# Designing a minibinder for Mesomycoplasma uracil-DNA glycosylase

The target is a uracil-DNA glycosylase sequence from Mesomycoplasma: MEYKNYQIYPEKQDLFRAIELTSLENLKIVIVGQDPYHQKGQADGLAFSSRAKILPPSLKNIFSEIKKSYPNFSKTDGNLQNWAKQGVLLLNTVLSVRESSPNSHEKIGWQTFSLNLINFILSNKKDIVFLILGQKAKTCLKNVDFSAQKVFFIHILRP

The starting minibinder has 72 residues: MDLFSNASKSERKYAAVKLLRAIAYALVHADGGSSYLLDENGEEKELTPEEAKEEMEKAAERMAEREEKKRQ

This is the structural model for those sequences.
Amino acid sequence: MEYKNYQIYPEKQDLFRAIELTSLENLKIVIVGQDPYHQKGQADGLAFSSRAKILPPSLKNIFSEIKKSYPNFSKTDGNLQNWAKQGVLLLNTVLSVRESSPNSHEKIGWQTFSLNLINFILSNKKDIVFLILGQKAKTCLKNVDFSAQKVFFIHILRP
Amino acid sequence: MDLFSNASKSERKYAAVKLLRAIAYALVHADGGSSYLLDENGEEKELTPEEAKEEMEKAAERMAEREEKKRQ
Repeated sequence: MEYKNYQIYPEKQDLFRAIELTSLENLKIVIVGQDPYHQKGQADGLAFSSRAKILPPSLKNIFSEIKKSYPNFSKTDGNLQNWAKQGVLLLNTVLSVRESSPNSHEKIGWQTFSLNLINFILSNKKDIVFLILGQKAKTCLKNVDFSAQKVFFIHILRP
Repeated sequence: MDLFSNASKSERKYAAVKLLRAIAYALVHADGGSSYLLDENGEEKELTPEEAKEEMEKAAERMAEREEKKRQ
């Protein structure tokens, strides 16, 4: 019903791209965002990653900070698959979104799916570094036991 | 890890530090937010920018040490 009546991002083939690209064996870092970019051409199945020619502001800011610490950084496209293939799980708590409607799929079950995935990781790994970005992601994970892991929570005042 | 494509061999050793710092600082810088670490009791401890840098460096250094030991 939803897919017949609305444009949904990312494309269906990209929906689980984060867990397809990052193996449990290689896992080192989990970065948890909220929901995908909601404009045409942006979302690609990895949190913060984008296929858009014009980078979304959050990704521009991340690249700007990388350049301050690594002056040889010259990447111009927003596809972060190289990070994912090297053990950085780029996971949103909500994996799909209706075009131009941020958070539109927040309540259709994705947060339960993502919570189960996080708990599965915690059952099989320790010493993973988690970076949890924003209040919605924090709220989704509020009851998770991270005691065997290193967890940073980033409070974002202007999402 | 070779997250940035043009990293020297020495720079690859600490790529995780640079990634964690870049993401955290980009979001805090843009929005005036704060960083928190979960302590041993599961409670949030707000970190100054300096404390956040130190904790991220410690976490990434432990990660680099574990990777090095796996290869020996």

The binder's first helix lies across a hydrophobic surface that includes the target's I62, V129, L131 and L133. Its first strand pairs with the target's V151 to H155, while its second helix reaches the target's K28, I29 and F152.

All structures and binding effects here are computed predictions, with no experiments behind them. Each round mutates the template, meaning the best binder so far.

## Round 1: K13->I + M63->Q

Binder K13, in the first helix, has no steady target contact. M63, in the second, rests against the target's K28 and I29.

With both mutations in place, the binder is predicted to fall far short of the template, which stays. No reliable pose emerges. A polar amide may be a poor neighbor for the target's I29, but the two effects cannot be separated.

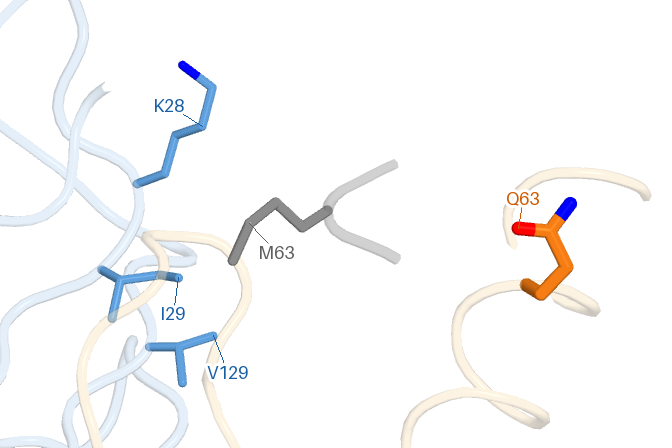
M63->Q near the target's K28, I29 and V129, with the variant overlaid on the earlier pose; old side chains are gray, new ones orange and target residues blue. Throughout, dashed lines are the polar contacts of just the one model drawn; the text follows the consensus of the predictions, so the two can differ.

## Round 2: A16->L + E44->K

Binder A16, in the first helix, grazes the target's I29. E44, on the second strand, forms a salt bridge with the target's K138.

The computed verdict is that this pair destabilizes binding, so it is dropped. The model finds no convincing placement. Lysine facing lysine could repel, or the larger leucine could crowd the helix.

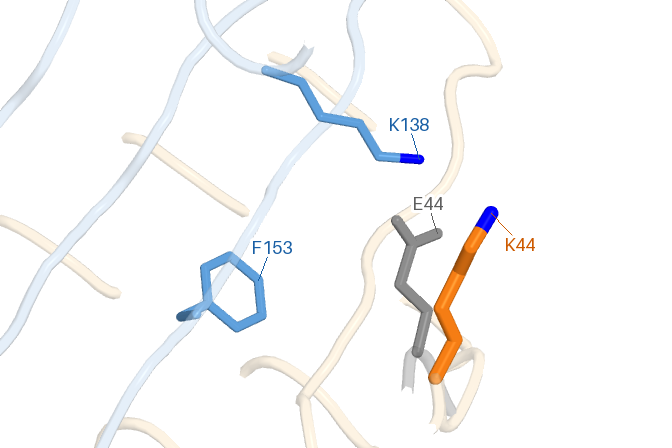
E44->K beside the target's K138 and F153.

## Round 3: L27->F + L37->F + E67->L

Binder L27, in the first helix, touches the target's L133, and L37, on the first strand, meets the target's K150 and F152. E67, in the second helix, forms a salt bridge with the target's K28.

Versus the template, this variant is predicted to bind worse and is set aside. Its pose is too uncertain to read. Leucine cannot keep the salt bridge, but no single mutation can be blamed.

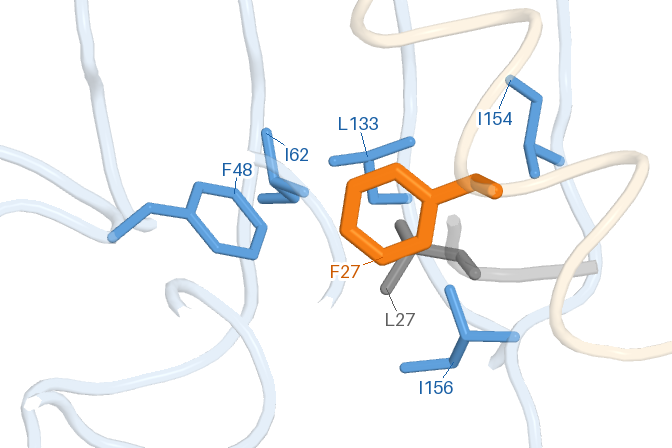
L27->F among the target's F48, I62, L133, I154 and I156.

## Round 4: L27->F + D31->E + S34->R

Binder L27 contacts the target's L133, and D31, further along the helix, lies against the target's I156. S34, on the first strand, shares a backbone hydrogen bond with the target's H155.

With these mutations, the modelled binder appears to outbind the template by a wide margin, and it becomes the new template.

F27 now reaches the target's F48 and I156 as well as L133. R34 keeps the backbone bond and leans on the target's L157, while E31 only brushes that loop. The aromatic ring plausibly fills a hydrophobic hollow better, though the gain belongs to the trio.

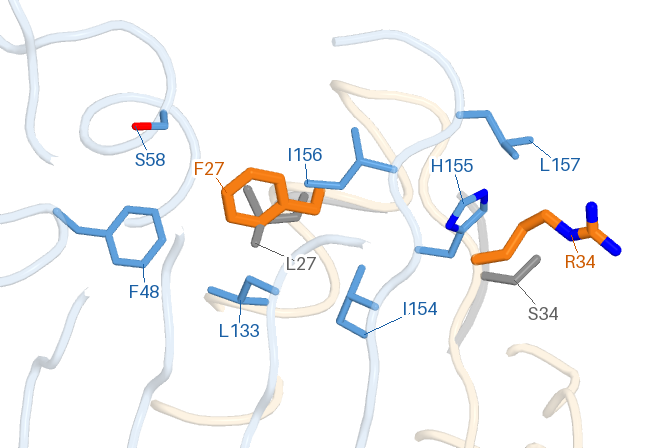
L27->F and S34->R with the target's F48, L133, H155, I156 and L157.

## Round 5: Y25->R + G33->S

Binder Y25, in the first helix, lies against the target's E65. G33, in the loop before the first strand, lightly touches the target's I154, H155 and I156.

It seems from the prediction that this variant binds far less strongly than the template, which is kept.

R25 hydrogen-bonds to the target's S69, S33 still makes only glancing contact, and the binder's N-terminal contacts rearrange. Glycine allows backbone angles that serine disfavors, so strain in the loop is one possible cause.

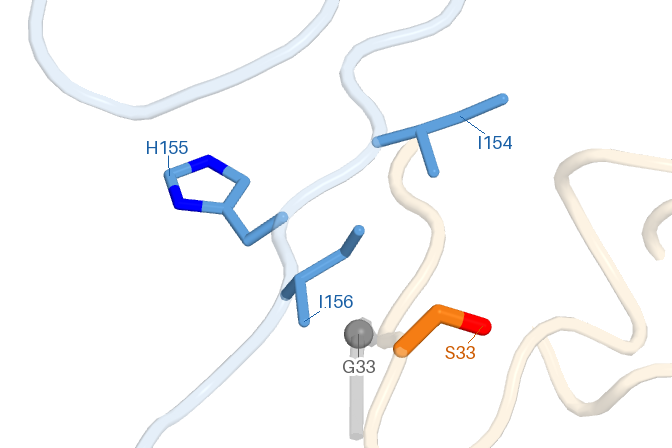
G33->S next to the target's I154, H155 and I156.

## Round 6: F27->L

Binder F27 nestles among the target's F48, L133 and I156. This mutation restores the starting residue.

With F27->L in place, the binder is expected to perform far below the template, so phenylalanine stays.

Leucine keeps the target's L133 and I156 but loses F48, and binder H29 loses a hydrogen bond to the target's E65. This single change isolates the value of F27: the hollow apparently needs the ring's reach. It also suggests that round 3 suffered from its other mutations.

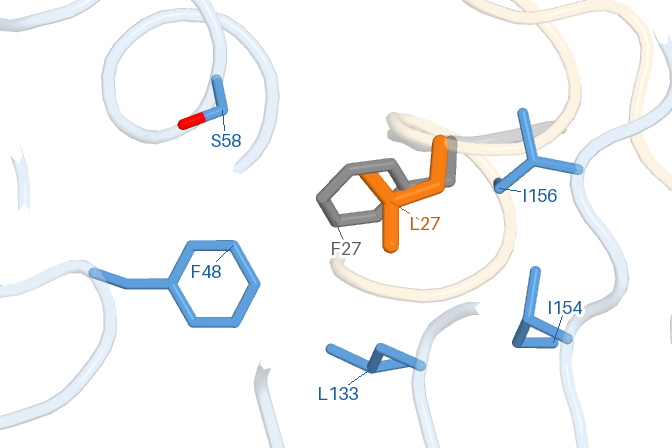
F27->L with the target's F48, L133, I154 and I156.

## Round 7: A30->H

Binder A30, late in the first helix, sits against the target's N61.

The prediction classes this mutation as stabilizing for binding, and H30 joins the template.

Histidine keeps that contact and adds hydrogen bonds to the target's N61 and E65. This face of the target helix is polar, so a ring that can donate and accept hydrogen bonds probably suits it better than a methyl group.

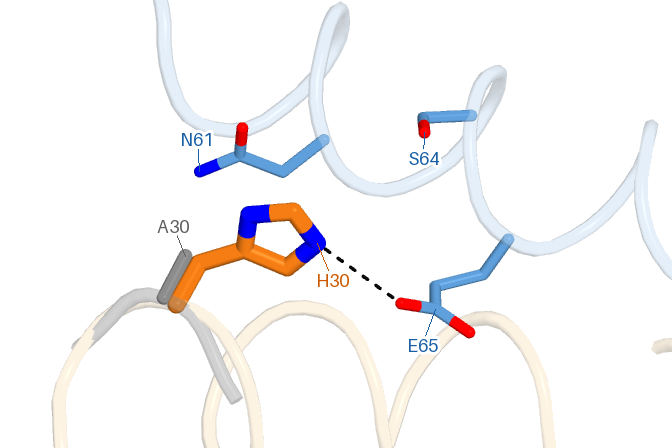
A30->H facing the target's N61, S64 and E65.

## Round 8: A7->P + L20->N + S35->L

Binder A7, in the opening loop, has no lasting target contact. L20, in the first helix, packs against the target's I29 and V129, and S35, on the first strand, skims the target's F153 and I154.

Versus the template, the combination is computed to bind worse and is discarded.

P7 remains out of contact, and L35 gains packing with the target's F152 and I154. N20 touches the target's L131 but gives up I29 and V129. Placing an amide among hydrophobic side chains is a plausible cost, although it is not tested alone here.

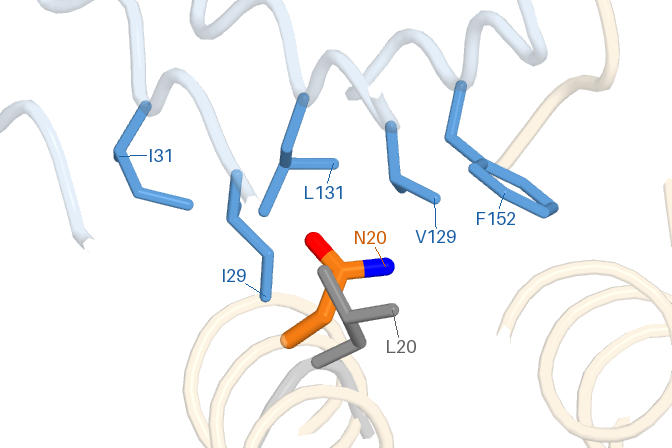
L20->N amid the target's I29, I31, V129, L131 and F152.

## Round 9: K13->I + G33->S

Binder K13 makes no consistent contact, while loop residue G33 brushes the target's I154 and H155.

With this pair, the modelled binder appears to trail the template badly, and neither mutation is kept.

I13 finds no partner, S33 only grazes the target's H155 and I156, and the binder's N-terminus shifts its contacts. The local contacts do not explain so large a loss, though loop strain would again fit.

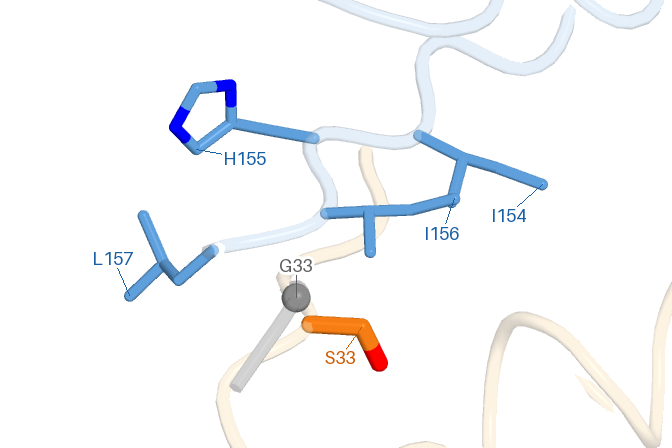
G33->S alongside the target's I154, H155, I156 and L157.

## Round 10: M56->A + M63->Q

Both methionines belong to the binder's second helix. M56 covers the target's F152, and M63 meets the target's K28 and I29.

This variant seems, in the prediction, to bind much less strongly than the template, so both methionines remain.

A56 scarcely reaches the target's F152, and Q63 keeps K28 but loses I29. The binder's first helix also loses contacts with the target's I31 and I154. Removing hydrophobic support from one helix may loosen the other.

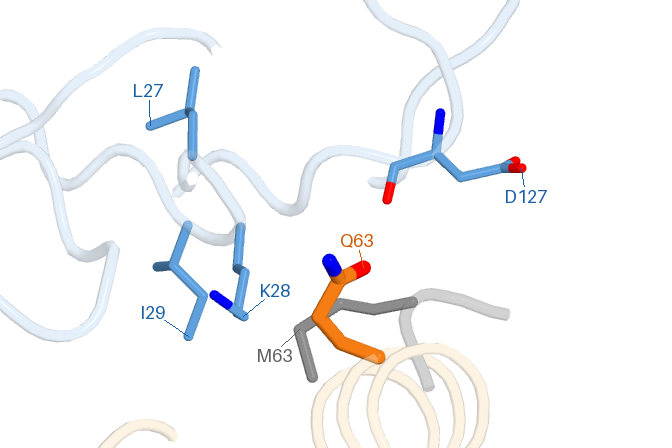
M63->Q near the target's L27, K28, I29 and D127.

## Round 11: E44->W

Binder E44 lies against the target's K138 and F153, forming a salt bridge with the lysine.

With E44->W in place, the binder is predicted to roughly match the template, which keeps its glutamate.

Tryptophan gives up the salt bridge but packs against the target's K138, V151 and F153. The added nonpolar contact may offset the lost charge pair, so that bridge looks replaceable.

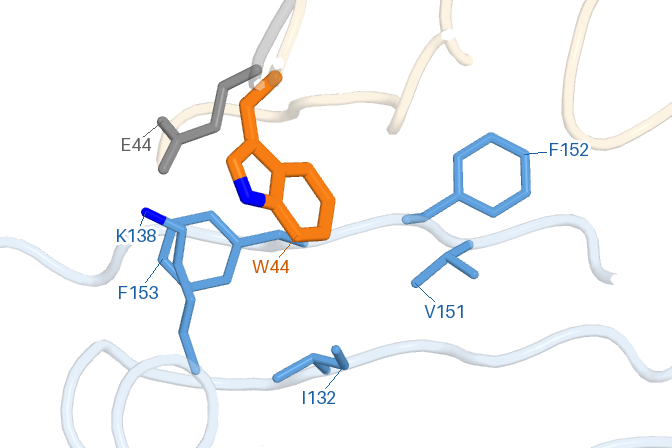
E44->W with the target's K138, V151 and F153.

## Round 12: K13->I + Y25->R + G33->S

Binder K13 has no regular partner, Y25 rests on the target's E65, and G33 skims the target's I154 and H155.

The computed verdict is strongly destabilizing for binding, and the template is unchanged.

I13 stays out of contact, R25 hardly touches the target's E65 and S69, and S33 remains at the fringe of the target's H155 and I156. G33->S is common to rounds 5, 9 and 12, making it the leading suspect without isolating it.

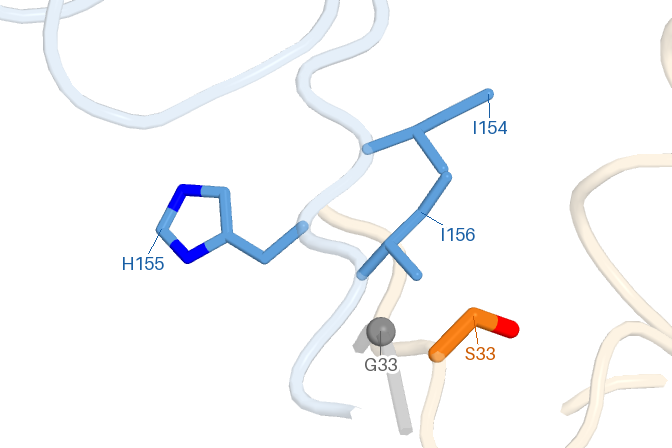
G33->S by the target's I154, H155 and I156.

## Round 13: K18->A + Y25->R

Both positions lie in the binder's first helix. K18 contacts the target's S69 and Y70, and Y25 contacts the target's E65.

Versus the template, this pair is predicted to bind better, and both mutations are carried forward.

R25 now forms a salt bridge with the target's E65, despite the like charge of the target's K68 nearby. A18 still touches the target's Y70, while binder Y14 gains contact with that ring and a hydrogen bond to the target's S69 backbone. Trimming the lysine may make room for Y14, though the credit cannot be divided. Arginine at 25 is evidently acceptable here, which adds to the suspicion of G33->S.

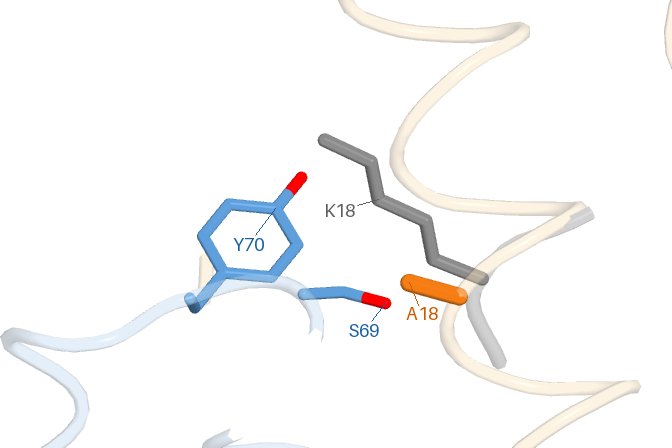
K18->A beside the target's S69 and Y70.

## Round 14: A26->L + E31->Q + Y36->M

In the binder's first helix, A26 sits against the target's N61 and I62, and E31 grazes the target's N61 and I156. Y36 pairs its backbone with the target's F153 and lays its ring against F153 and H155.

With these mutations, the modelled binder appears far weaker than the template, and all are dropped.

L26 extends to the target's S58, Q31 remains peripheral, and M36 keeps the tyrosine's partners. These contacts do not account for the decline. Crowding at 26 or loss of the flat ring at 36 could contribute.

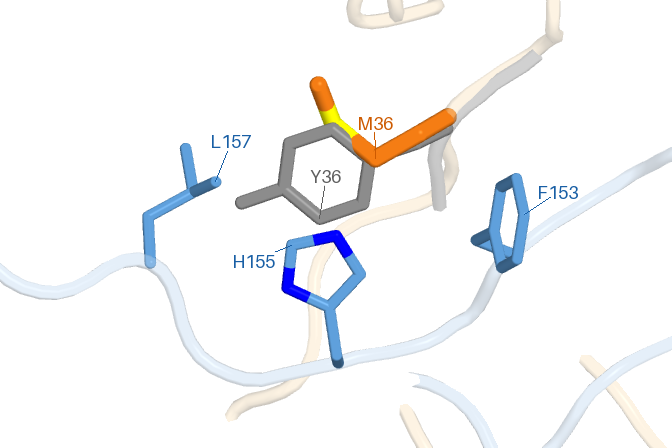
Y36->M with the target's F153, H155 and L157.

## Round 15: L20->N

Binder L20, in the first helix, fits against the target's I29, V129 and L131.

It seems that this variant's predicted binding is far weaker than the template's, so leucine stays.

N20 only brushes the target's L131 and F152. The pose shifts, and binder M63 loses the target's I29. Asparagine probably pays to shed water without finding polar partners, an explanation that also fits round 8.

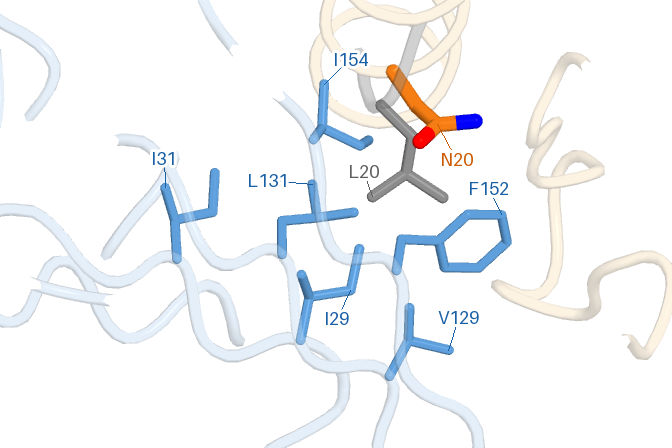
L20->N among the target's I29, V129, L131 and F152.

## Round 16: M1->E

Binder M1, at the tip of the opening loop, rests on the target's Y70.

With M1->E in place, the binder is expected to underperform the template, and methionine is retained.

E1 leaves the target's Y70 and forms backbone hydrogen bonds with the target's S74 and K75. These exposed bonds may not repay the lost packing against an aromatic ring.

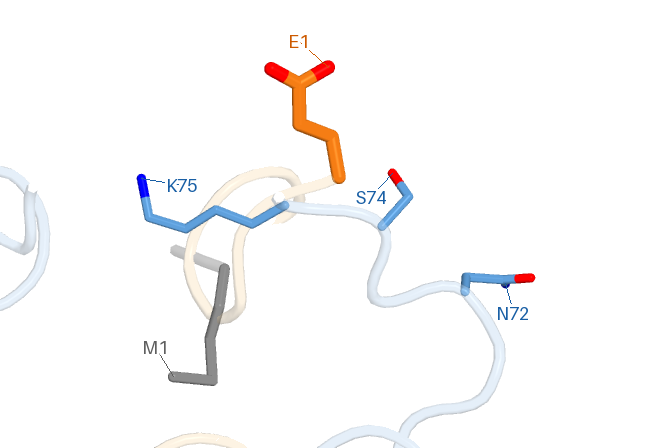
M1->E near the target's N72, S74 and K75, with the old binder overlaid on the new pose.

## What this target wants from a binder

The best design is the template from round 13, carrying K18->A + Y25->R + L27->F + A30->H + D31->E + S34->R. It is predicted to bind far better than the start, with a confidently modelled interface.

Its sequence is: MDLFSNASKSERKYAAVALLRAIARAFVHHEGGRSYLLDENGEEKELTPEEAKEEMEKAAERMAEREEKKRQ

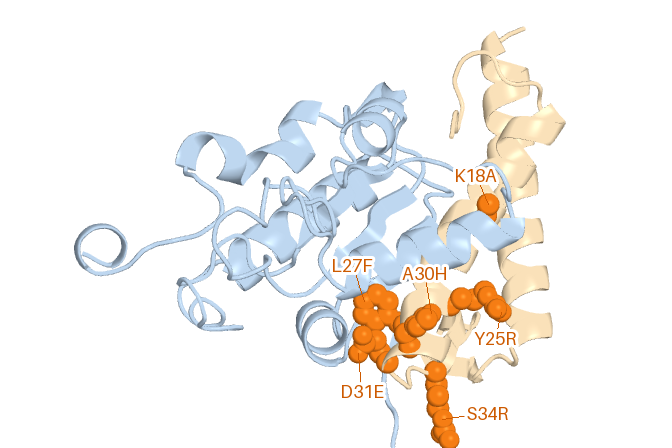
The final complex, with the target pale blue, the binder pale orange and side chains that differ from the start as orange spheres.

The predictions favor a hydrophobic face on the binder's first helix. The clearest needs are leucine at 20, against the target's I29, V129 and L131, and phenylalanine at 27, reaching the target's F48 and L133. Binder L19 and I23, never varied, complete this face.

Along the polar edge, they favor a hydrogen-bonding histidine at binder position 30, facing the target's N61 and E65. Arginine at 25, which pairs with the same glutamate, is favored together with alanine at 18.

Binder R34, Y36 and L38 hold the backbone pairing with the target's strand, while M56 and M63 cover the target's F152 and I29. Position 44 accepts either glutamate or tryptophan.

The predictions argue most directly against a polar residue at binder position 20, a smaller one at 27 and glutamate at 1. On evidence from combined mutations only, they also favor keeping glycine at 33, alanine at 26, tyrosine at 36 and both second-helix methionines, and avoiding isoleucine at 13 and lysine at 44.